Reading a mixed binding site: a minibinder against a DUF6854 domain-containing protein

The target is a DUF6854 domain-containing protein from Reyranella, and its binding site poses a mixed chemical problem. One part is an exposed strand running from Val88 to Val96, which offers backbone hydrogen bonds and the positive charge of Arg92. Beside it lie helices with a greasy surface built from Met59, Tyr62, Ala63 and Phe66, followed by the more polar Ser67 and Ser70. A binder has to satisfy both surfaces at once. Everything here, structures and outcomes alike, comes from computation, and no experiment has tested it.

Target sequence: MTVTVVTRWTTPDAAASTAIAKRSKALWMKNGALDVRLNQIFTGPDTGNWLFIVVFADMAAYAKSFSTVSGSPDLQALLAENAKVGAVMHERMLLVGADI

Starting binder, 92 residues: DFLDDPDMKVDPAKARKYLRLARRLGAKAKLHRNRFGGAWLTWRDKKDRRASYDLPPAQPGFKLSGILIDLAQSIISGEPEAAERLRKIRAQ

Modelled complex:
């Protein structure tokens, strides 16, 4: 079963935050992610917010990748840059893939 | 129900450690659990916006220190003053 982490963000500077997200994607893809996407919400109460979506093959792959990346200097630098932009994390969800 | 999986269950002792860190950083955090053993934190940031953060299941590969850092950065994103509180905690 795939495991997907979704974080929802606001940002006052979409260009800056999307550039940071592109670098974050490269970091996660290098460290075991199957896919990384950045979507902007078009409808609903969170219209205009951003979803950063990271897919892992299973829970073990997620655990290994997150343990390596979350404490790394590379991620800490990206989070510091995003903080300077003014981006705010509002929600972090863990999704389990259904077999379809 | 495919959510009823022992690999999805969060260790209660670790959940309390995450809650304690959030509170030490100044967040008015609450711990929630679902019927499947999943857990998450909620808090209100400086602008009274609701935040929600899933807590990782009890997998042997999850390292507590990495998760604590990511949680701390998530709180700081909504309350930058928490960065100084994190520095004081790490200096101890």
């Amino acid at each position: 079963m795939t495991v997907t982490v979704v974080t929802r963000w606001t940002t006052p500077d979409a260009a800056a935050s999307t550039a940071i997200a592109k670098r974050s994607k490269a970091l996660w893809m290098k460290n075991g992610a199957l896919d990384v996407r950045l979507n902007q919400i078009f409808t609903g109460p969170d219209t205009g917010n951003w979803l950063f979506i990271v897919v892992f093959a299973d829970m073990a792959a997620y655990a290994k990748s997150f343990s390596t990346v979350s404490g790394s200097p590379d991620l800490q630098a990206l989070l510091a840059e995003n903080a300077k932009v003014g981006a705010v994390m509002h929600e972090r969800m863990l999704l389990v893939g259904a077999d379809i | 129900d495919f959510l009823d999986d022992p690999d999805m269950k969060v260790d209660p002792a670790k959940a309390r450690k995450y809650l304690r860190l959030a509170r030490r950083l100044g967040a008015k955090a609450k711990l929630h659990r679902n019927r499947f053993g999943g857990a998450w934190l909620t808090w209100r940031d400086k602008k009274d916006r609701r935040a929600s953060y899933d807590l990782p299941p009890a997998q042997p590969g999850f390292k507590l220190s990495g998760i604590l850092i990511d949680l701390a950065q998530s709180i700081i994103s909504g309350e930058p003053e928490a960065a100084e509180r994190l520095r004081k905690i790490r200096a101890q």

The starting binder lays its third strand (Arg49 to Asp54) along the target strand, sets a loop (Pro57 to Lys63) on the greasy helices, and runs its second helix (Leu64 to Gly78) across both. Each round mutates the template, meaning the best design so far, and a round's mutations are kept only if the prediction improves.

1. This round makes Ser52Thr + Gly78Asp + Glu79Tyr, in the third strand, at the end of the second helix and in the loop after it. The trio is predicted to impair binding severely, and the template stays. Ser52 pairs backbone to backbone with the target's His90 and Arg92, Gly78 only grazes Val88, and Glu79 has no steady partner. The variant has no reliable modelled placement, and the old contacts don't explain so large a drop.

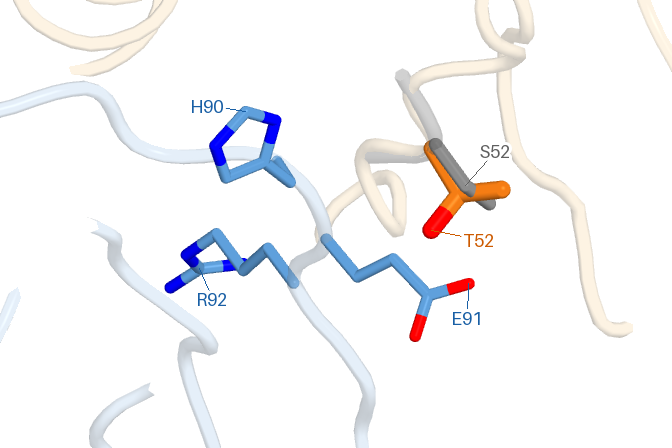
Binder mutation Ser52Thr beside the target's His90, Glu91 and Arg92, with the old side chain gray, the new one orange and target residues blue. Only one of the repeated predictions is pictured each time, with dashes for its possible hydrogen bonds; some don't hold up in repeat predictions, and the text doesn't count them.

2. Next come Phe2Leu + Asp54Glu + Gly61Asn, in the N-terminal loop, the third strand and the loop before the second helix. The modelled interaction gets much weaker, so none is kept. In the template, Phe2 rests on the target's Ala98 and Gly61's backbone bonds to Ser67. Asp54 does far more: it pairs with Arg92 through backbone and charge, and its side chain bonds to the backbone of Leu94. Glutamate keeps the charge but is longer, which may suit this crowded spot less well.

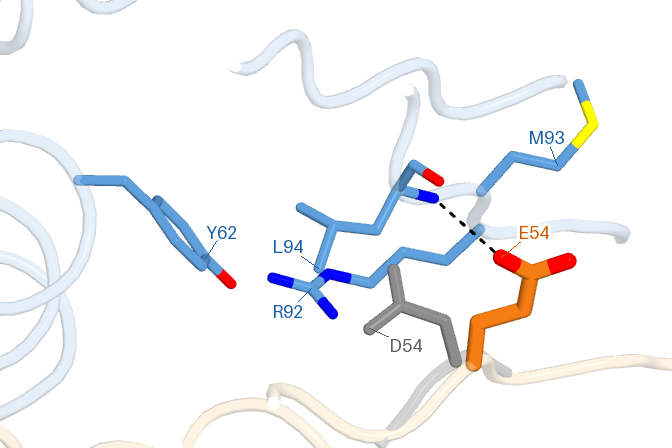
Binder mutation Asp54Glu beside the target's Tyr62, Arg92, Met93 and Leu94.

3. Met8Glu + Arg49Lys + Asp54Glu are tried together, the first in a loop and the others in the third strand. They are predicted to diminish binding sharply, and the template is unchanged. Met8 sits against the target's Met59 and Val96, while Arg49 lies on His90. A likely contributor is Glu8, which would put a charge against two greasy side chains. No dependable pose exists to confirm this.

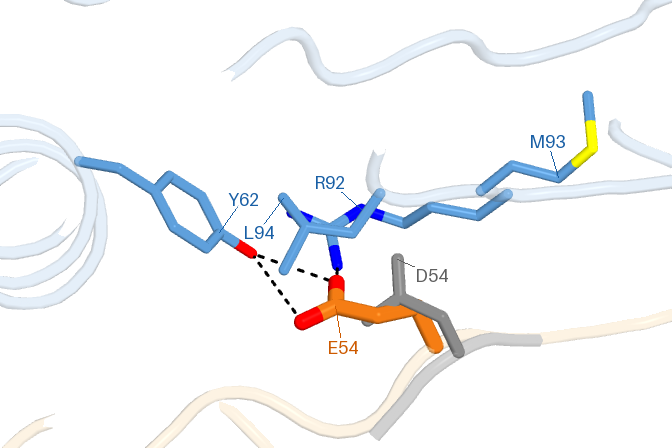
Binder mutation Asp54Glu, here made alongside Met8Glu and Arg49Lys, near the target's Tyr62, Arg92, Met93 and Leu94.

4. The mutations are Arg49Met + Asp54Arg in the third strand and Lys63Arg in the loop before the second helix. Together they are predicted to impair binding severely, and all three are dropped. Lys63 bonds through its backbone to the target's Ser67 and also touches its side chain. The plainest suspect is Arg54, which swaps a negative partner for Arg92 for a second positive charge that should repel it.

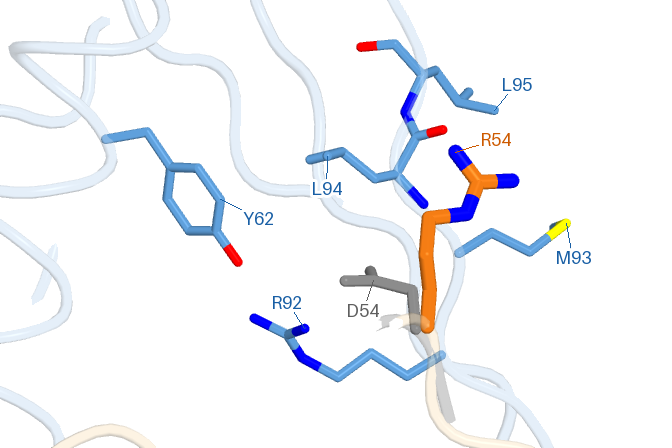
Binder mutation Asp54Arg, laid onto the earlier design's pose, near the target's Tyr62, Arg92, Met93, Leu94 and Leu95.

5. Ser52Leu + Phe62Arg + Gly78Pro alter the third strand, the loop and the end of the second helix. The modelled interaction becomes far weaker, and the template carries on. Phe62 fills a greasy patch made by the target's Met59, Tyr62, Ala63 and Phe66. Arginine would bring charge into that patch, a probable reason for the loss, though the other two mutations may share it.

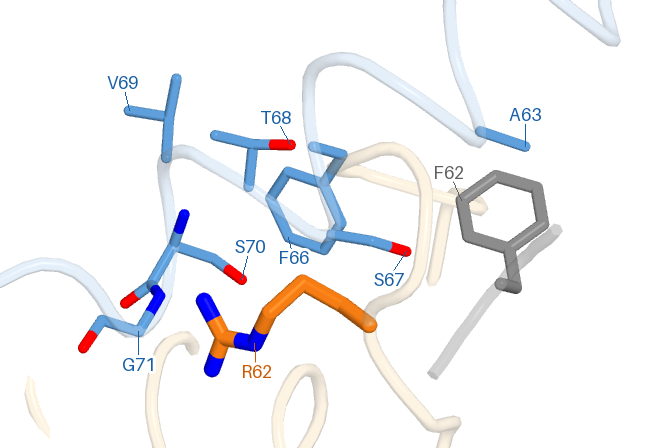
Binder mutation Phe62Arg, laid onto the earlier design's pose, near the target's Ala63, Phe66, Ser67 and Ser70.

6. Ser52Asn + Asp54Tyr in the third strand are combined with Gly61Arg in the loop. This set, too, is predicted to diminish binding greatly, and nothing carries forward. Tyr54 has no negative charge to offer the target's Arg92, which probably matters. The model gives no trustworthy new contacts, so the three effects cannot be separated.

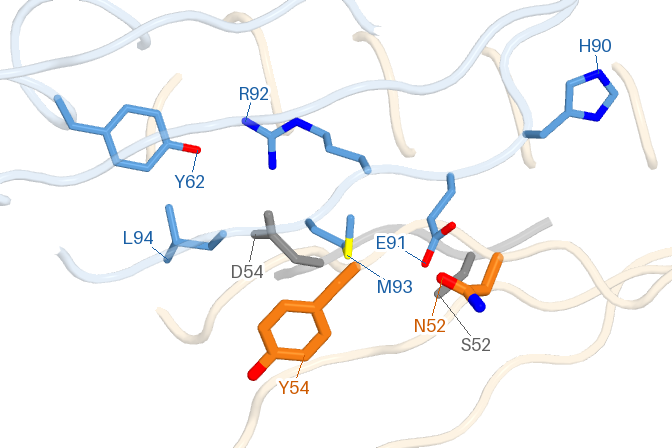
Binder mutations Asp54Tyr and Ser52Asn, laid onto the earlier design's pose, near the target's His90, Arg92, Met93 and Leu94.

7. Gly66Arg + Ile67Thr + Ser77Thr all fall in the second helix. They are predicted to impair binding, and the template stands. Arg66 gains side-chain hydrogen bonds to the backbone of the target's Ser67, Ser70 and Gly71. Against that, Thr67 only grazes Phe66, where Ile67 sat firmly, and Thr77 loses Ser77's contact with Val88 and its hydrogen bond to the backbone of Met89. Binder Trp43 also leaves Met89. The new polar contacts apparently don't repay these losses.

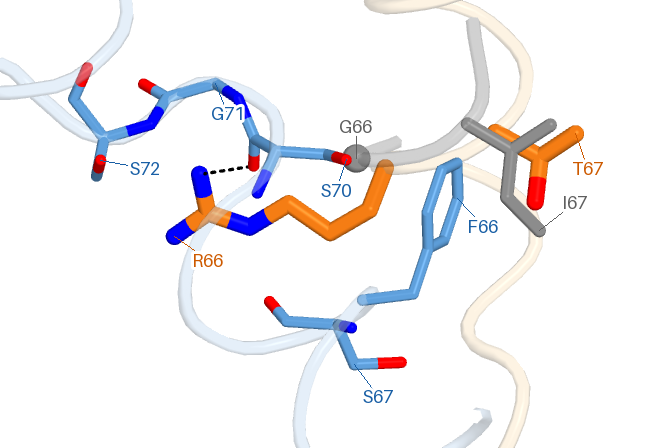
Binder mutations Gly66Arg and Ile67Thr beside the target's Phe66, Ser67, Ser70 and Gly71.

8. Arg49Pro + Gly61Ser + Gly78Asp touch the third strand, the loop and the helix end. The predicted effect is a severe loss of binding, and the template is untouched. Proline is shorter than arginine and uncharged, so it probably cannot replace Arg49's contact with the target's His90. Again there is no secure pose to read.

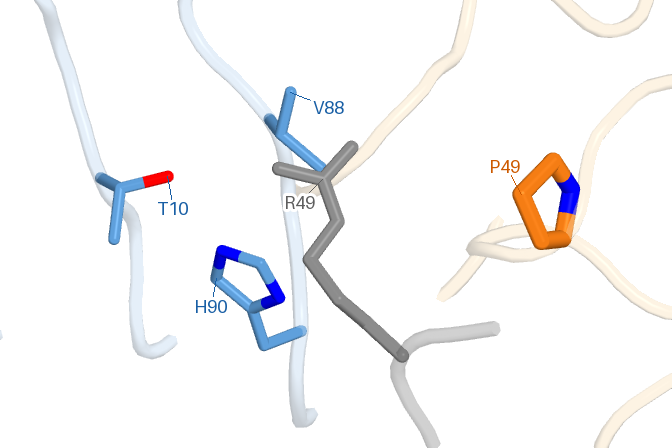
Binder mutation Arg49Pro, laid onto the earlier design's pose, near the target's Thr10, Val88 and His90.

9. Gly61Glu in the loop joins Ile67Val + Ser74Met in the second helix. The trio is predicted to improve binding, so all three enter the template. Ser74 only brushes the target's Met89, whereas Met74 lies against Met89, His90 and Glu91; its larger side chain plausibly helps. Val67 keeps the contact with Phe66. Glu61 reaches Ala63 but gives up the backbone bond to Ser67, and Trp43 loses Met89. No single mutation can claim the gain.

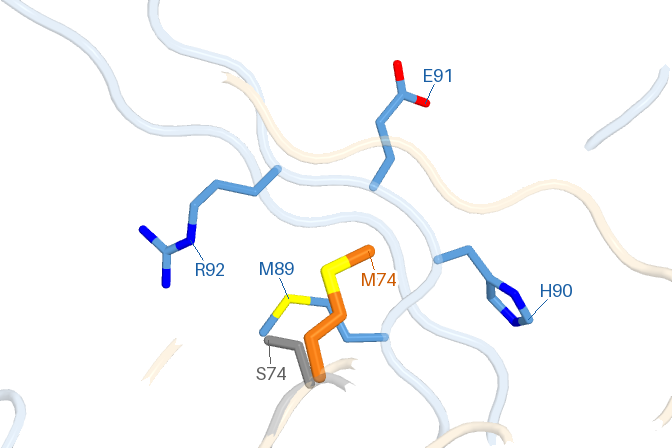
Binder mutation Ser74Met beside the target's Met89, His90, Glu91 and Arg92.

10. Pro57Ala + Glu61Asp in the loop are paired with Asp70Gly in the second helix. The modelled interaction gets much weaker, and the template remains. Asp70 touches the target's Phe66 and forms a salt bridge with Arg92. Glycine has no side chain to do either, a likely part of the loss. Pro57's contact with Met59 and Glu61's with Ala63 are also put at risk.

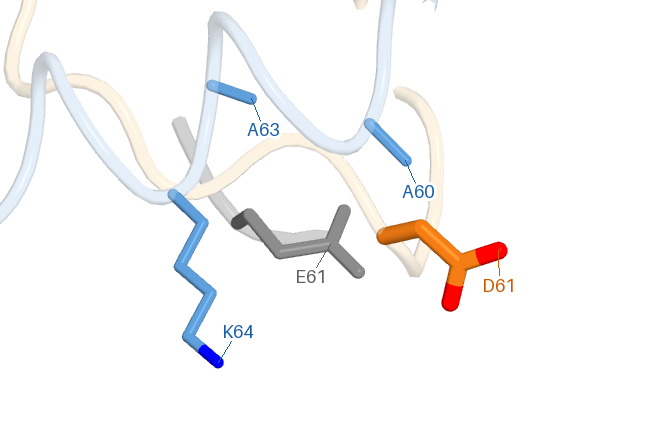
Binder mutation Glu61Asp, laid onto the earlier design's pose, near the target's Ala60, Ala63 and Lys64.

11. Asp54Glu in the strand, Gln59Ala in the loop and Asp70Glu in the helix are made together. They are predicted to impair binding, and none is kept. This time the pose is readable, though shifted. Glu54 keeps a salt bridge with the target's Arg92 and gains Tyr62, but loses the side-chain bond to the backbone of Leu94. Glu70 keeps its salt bridge with Arg92 but not its contact with Phe66, and Ala59 barely reaches the helix. Phe62 also loses Tyr62 and Ala63. Keeping the charge seems not to be enough when the fit changes.

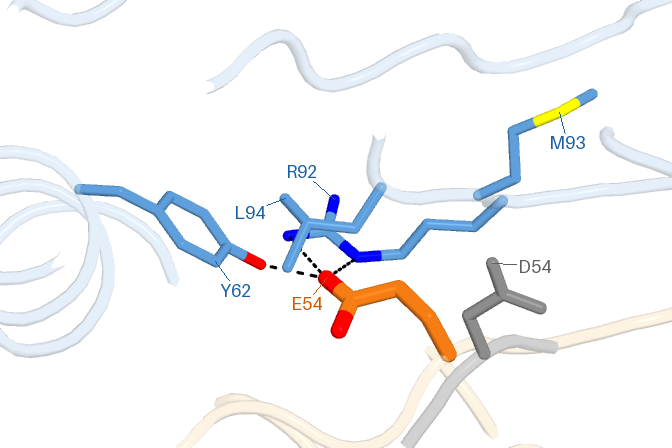
Binder mutation Asp54Glu beside the target's Tyr62, Arg92, Met93 and Leu94.

12. Met8Leu in the loop is combined with Leu64Ile + Gly66Ala at the start of the second helix. The set is predicted to boost binding, and all three join the template. Leu8 settles on the target's Val96, Ala66 turns Gly66's faint touch into contact with Phe66 and Ser67, and Phe2 gains Met1, Val96 and Ala98. Added greasy contact is a reasonable explanation. Residue 64 has no steady partner before or after.

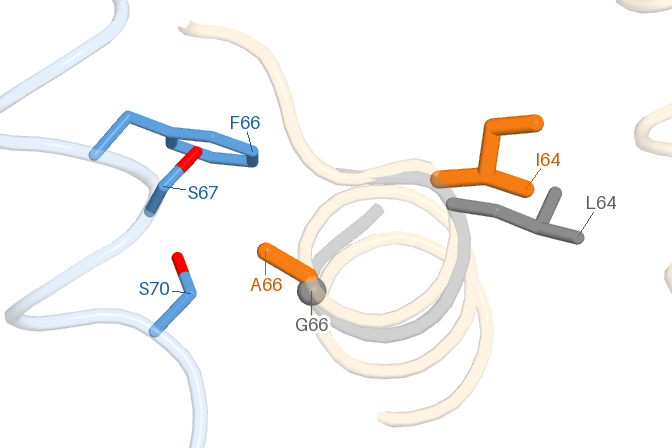
Binder mutations Gly66Ala and Leu64Ile beside the target's Phe66, Ser67 and Ser70.

13. Ala51Val in the strand is tried with Gln59Leu + Phe62Met in the loop. Binding is predicted to diminish sharply, and the template holds. Yet Val51 gains the target's His90, Leu59 touches Met59 and Ala63, and Met62 keeps Tyr62, Ala63 and Phe66. Binder Arg50 loses a salt bridge with the target's Asp46. These contacts do not account for so large a fall.

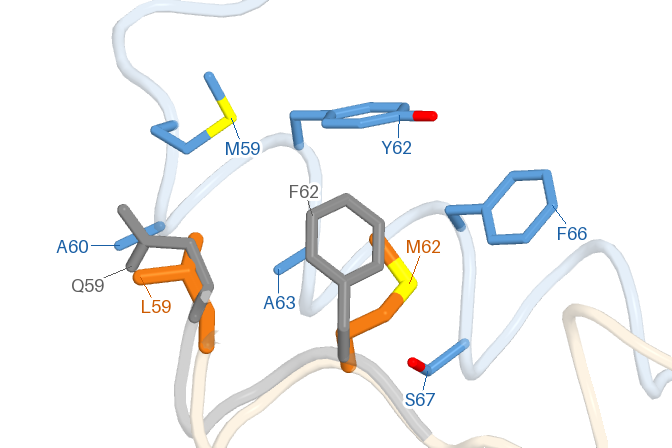
Binder mutations Phe62Met and Gln59Leu beside the target's Met59, Tyr62, Ala63 and Phe66.

14. Pro56Gln + Pro57Phe in the loop accompany Ser77Ile in the helix. The modelled interaction weakens greatly, so the template is retained. Ser77's side chain bonds to the backbone of the target's Met89. Isoleucine cannot form that hydrogen bond, which may contribute, but the pose is too uncertain to apportion blame.

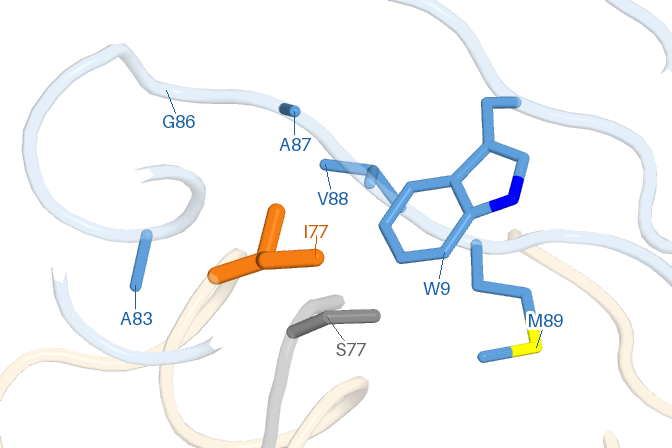
Binder mutation Ser77Ile, laid onto the earlier design's pose, near the target's Ala87, Val88 and Met89.

15. Asp5Tyr in the N-terminal loop is made with Glu61Gln + Phe62Trp in the loop before the helix. The trio is predicted to impair binding severely and is discarded. Tyr5 gains the target's Met1 and Val96, while Gln61 and Trp62 keep their predecessors' contacts. Phe2 loses Met1 and Ala98, and Asp54 trades its bond to Leu94 for a salt bridge with Arg92. The contacts leave the size of the drop unexplained.

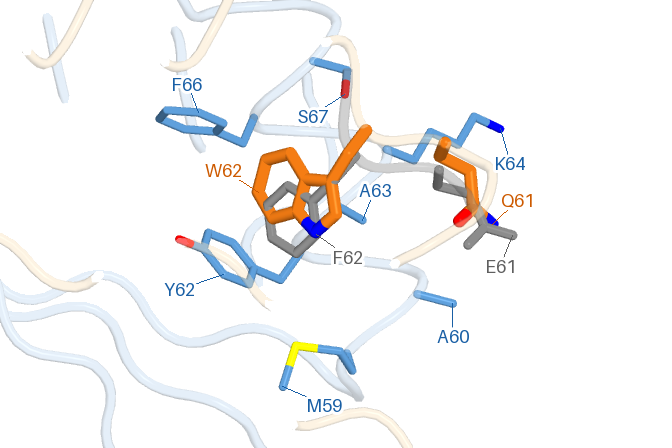
Binder mutations Phe62Trp and Glu61Gln beside the target's Met59, Tyr62, Ala63 and Phe66.

16. Tyr53Phe + Asp54Glu in the strand come with Phe62His in the loop. Predicted binding falls steeply, and the template persists. Histidine is more polar than phenylalanine and probably suits the greasy patch of Tyr62, Ala63 and Phe66 less well. Tyr53 lies on the target's Arg92, but what Phe53 does there cannot be read.

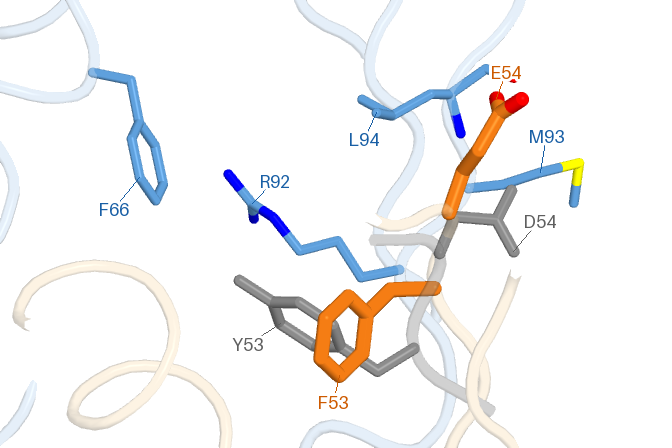
Binder mutations Asp54Glu and Tyr53Phe, laid onto the earlier design's pose, near the target's Phe66, Arg92, Met93 and Leu94.

17. Lys46Ser in a loop, Phe62Met in the loop before the helix and Ile69Thr in the helix are made together. The set is predicted to improve binding, and all three enter the template. Met62 keeps the target's Tyr62, Ala63 and Phe66, being greasy like phenylalanine, and Pro56 gains Tyr62. Thr69 gives up Gly71, and residue 46 touches nothing steadily. Arg50 again loses Asp46, so that loss alone does not explain round 13, nor does Phe62Met by itself look harmful.

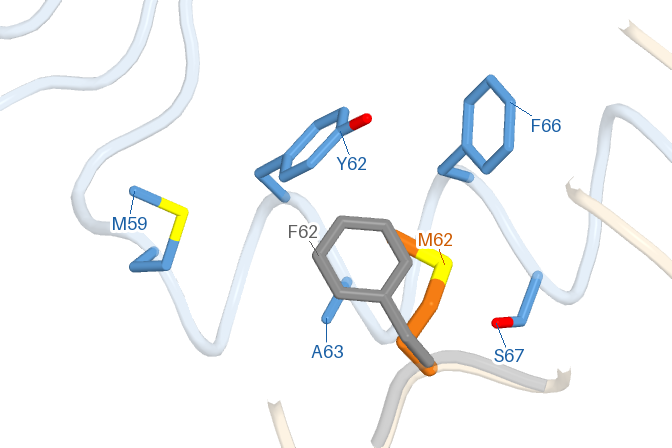
Binder mutation Phe62Met beside the target's Met59, Tyr62, Ala63 and Phe66.

18. Asp54Gly in the strand, Pro56Tyr in the loop and Met74Trp in the helix form this set. It is predicted to diminish binding severely, and the template is kept. Glycine has no side chain to bond to the backbone of the target's Leu94, a likely cost. Trp74 is also bulkier than the methionine lying on Met89, His90 and Glu91, but its own effect is hidden.

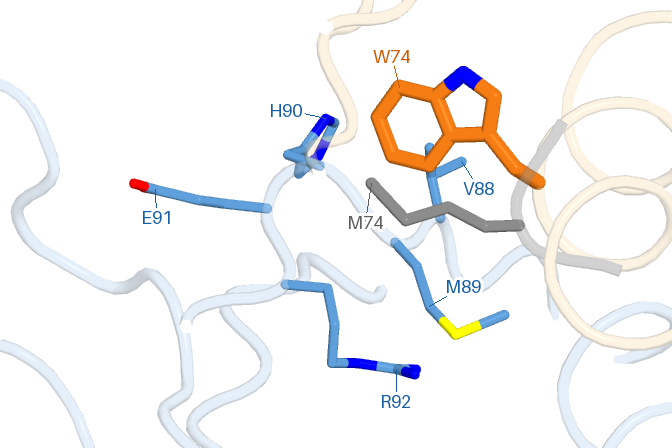
Binder mutation Met74Trp, laid onto the earlier design's pose, near the target's Met89, His90 and Glu91.

19. Arg49Met in the strand is joined by Gln59Val + Glu61Thr in the loop. The modelled interaction gets weaker, and the template does not change. Met49 keeps the target's His90 but loses Val88. Val59 and Thr61 barely touch the helix, and Thr61 also loses the backbone bond to Ser67. Shorter side chains at 59 and 61 probably reach too little of the surface.

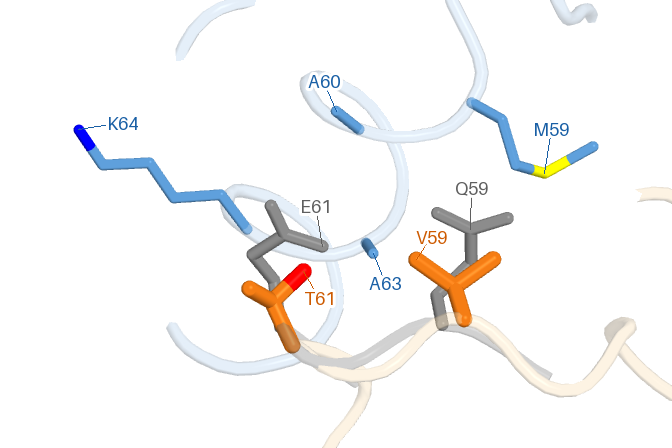
Binder mutations Glu61Thr and Gln59Val beside the target's Met59, Ala60, Ala63 and Lys64.

The overall best is the template from round 17, which carries the mutations of rounds 9, 12 and 17 and is predicted to bind far better than the starting design.

Final binder: DFLDDPDLKVDPAKARKYLRLARRLGAKAKLHRNRFGGAWLTWRDSKDRRASYDLPPAQPEMKISAVLTDLAQMIISGEPEAAERLRKIRAQ

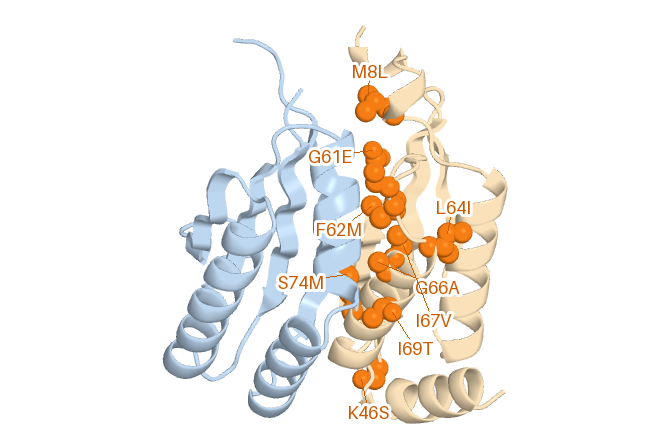
The whole final complex, with the target pale blue, the binder pale orange and the side chains that differ from the start shown as orange spheres.

What does this target want from a binder? Along its strand, the predictions favor keeping Ser52 and Asp54. Every set that changed either one lost ground, including four with Asp54Glu, so matching the charge alone is not a safe substitute. Asp70 also answers Arg92 and is best left as aspartate. Arg49 and Ser77 likewise have no successful replacement, although all these positions were changed only in company.

On the helices, position 62 wants a greasy side chain: phenylalanine and methionine both appear in good designs, while sets with arginine, histidine or tryptophan fared far worse. Gln59 and Pro57 are best kept, since every set that altered them lost. Glu61 belongs to the best design, and its replacements by aspartate, glutamine and threonine all came in losing sets. In the second helix, a small greasy residue at 66, valine at 67 and methionine at 74 accompany gains, whereas arginine at 66, threonine at 67 and tryptophan at 74 accompany losses.

The main things to avoid are positive charge facing Arg92, charge within the greasy patch, and side chains too short to reach the helices. Good contacts are still no guarantee, as rounds 13 and 15 show, and because mutations always came in threes, each lesson is a lead to test singly.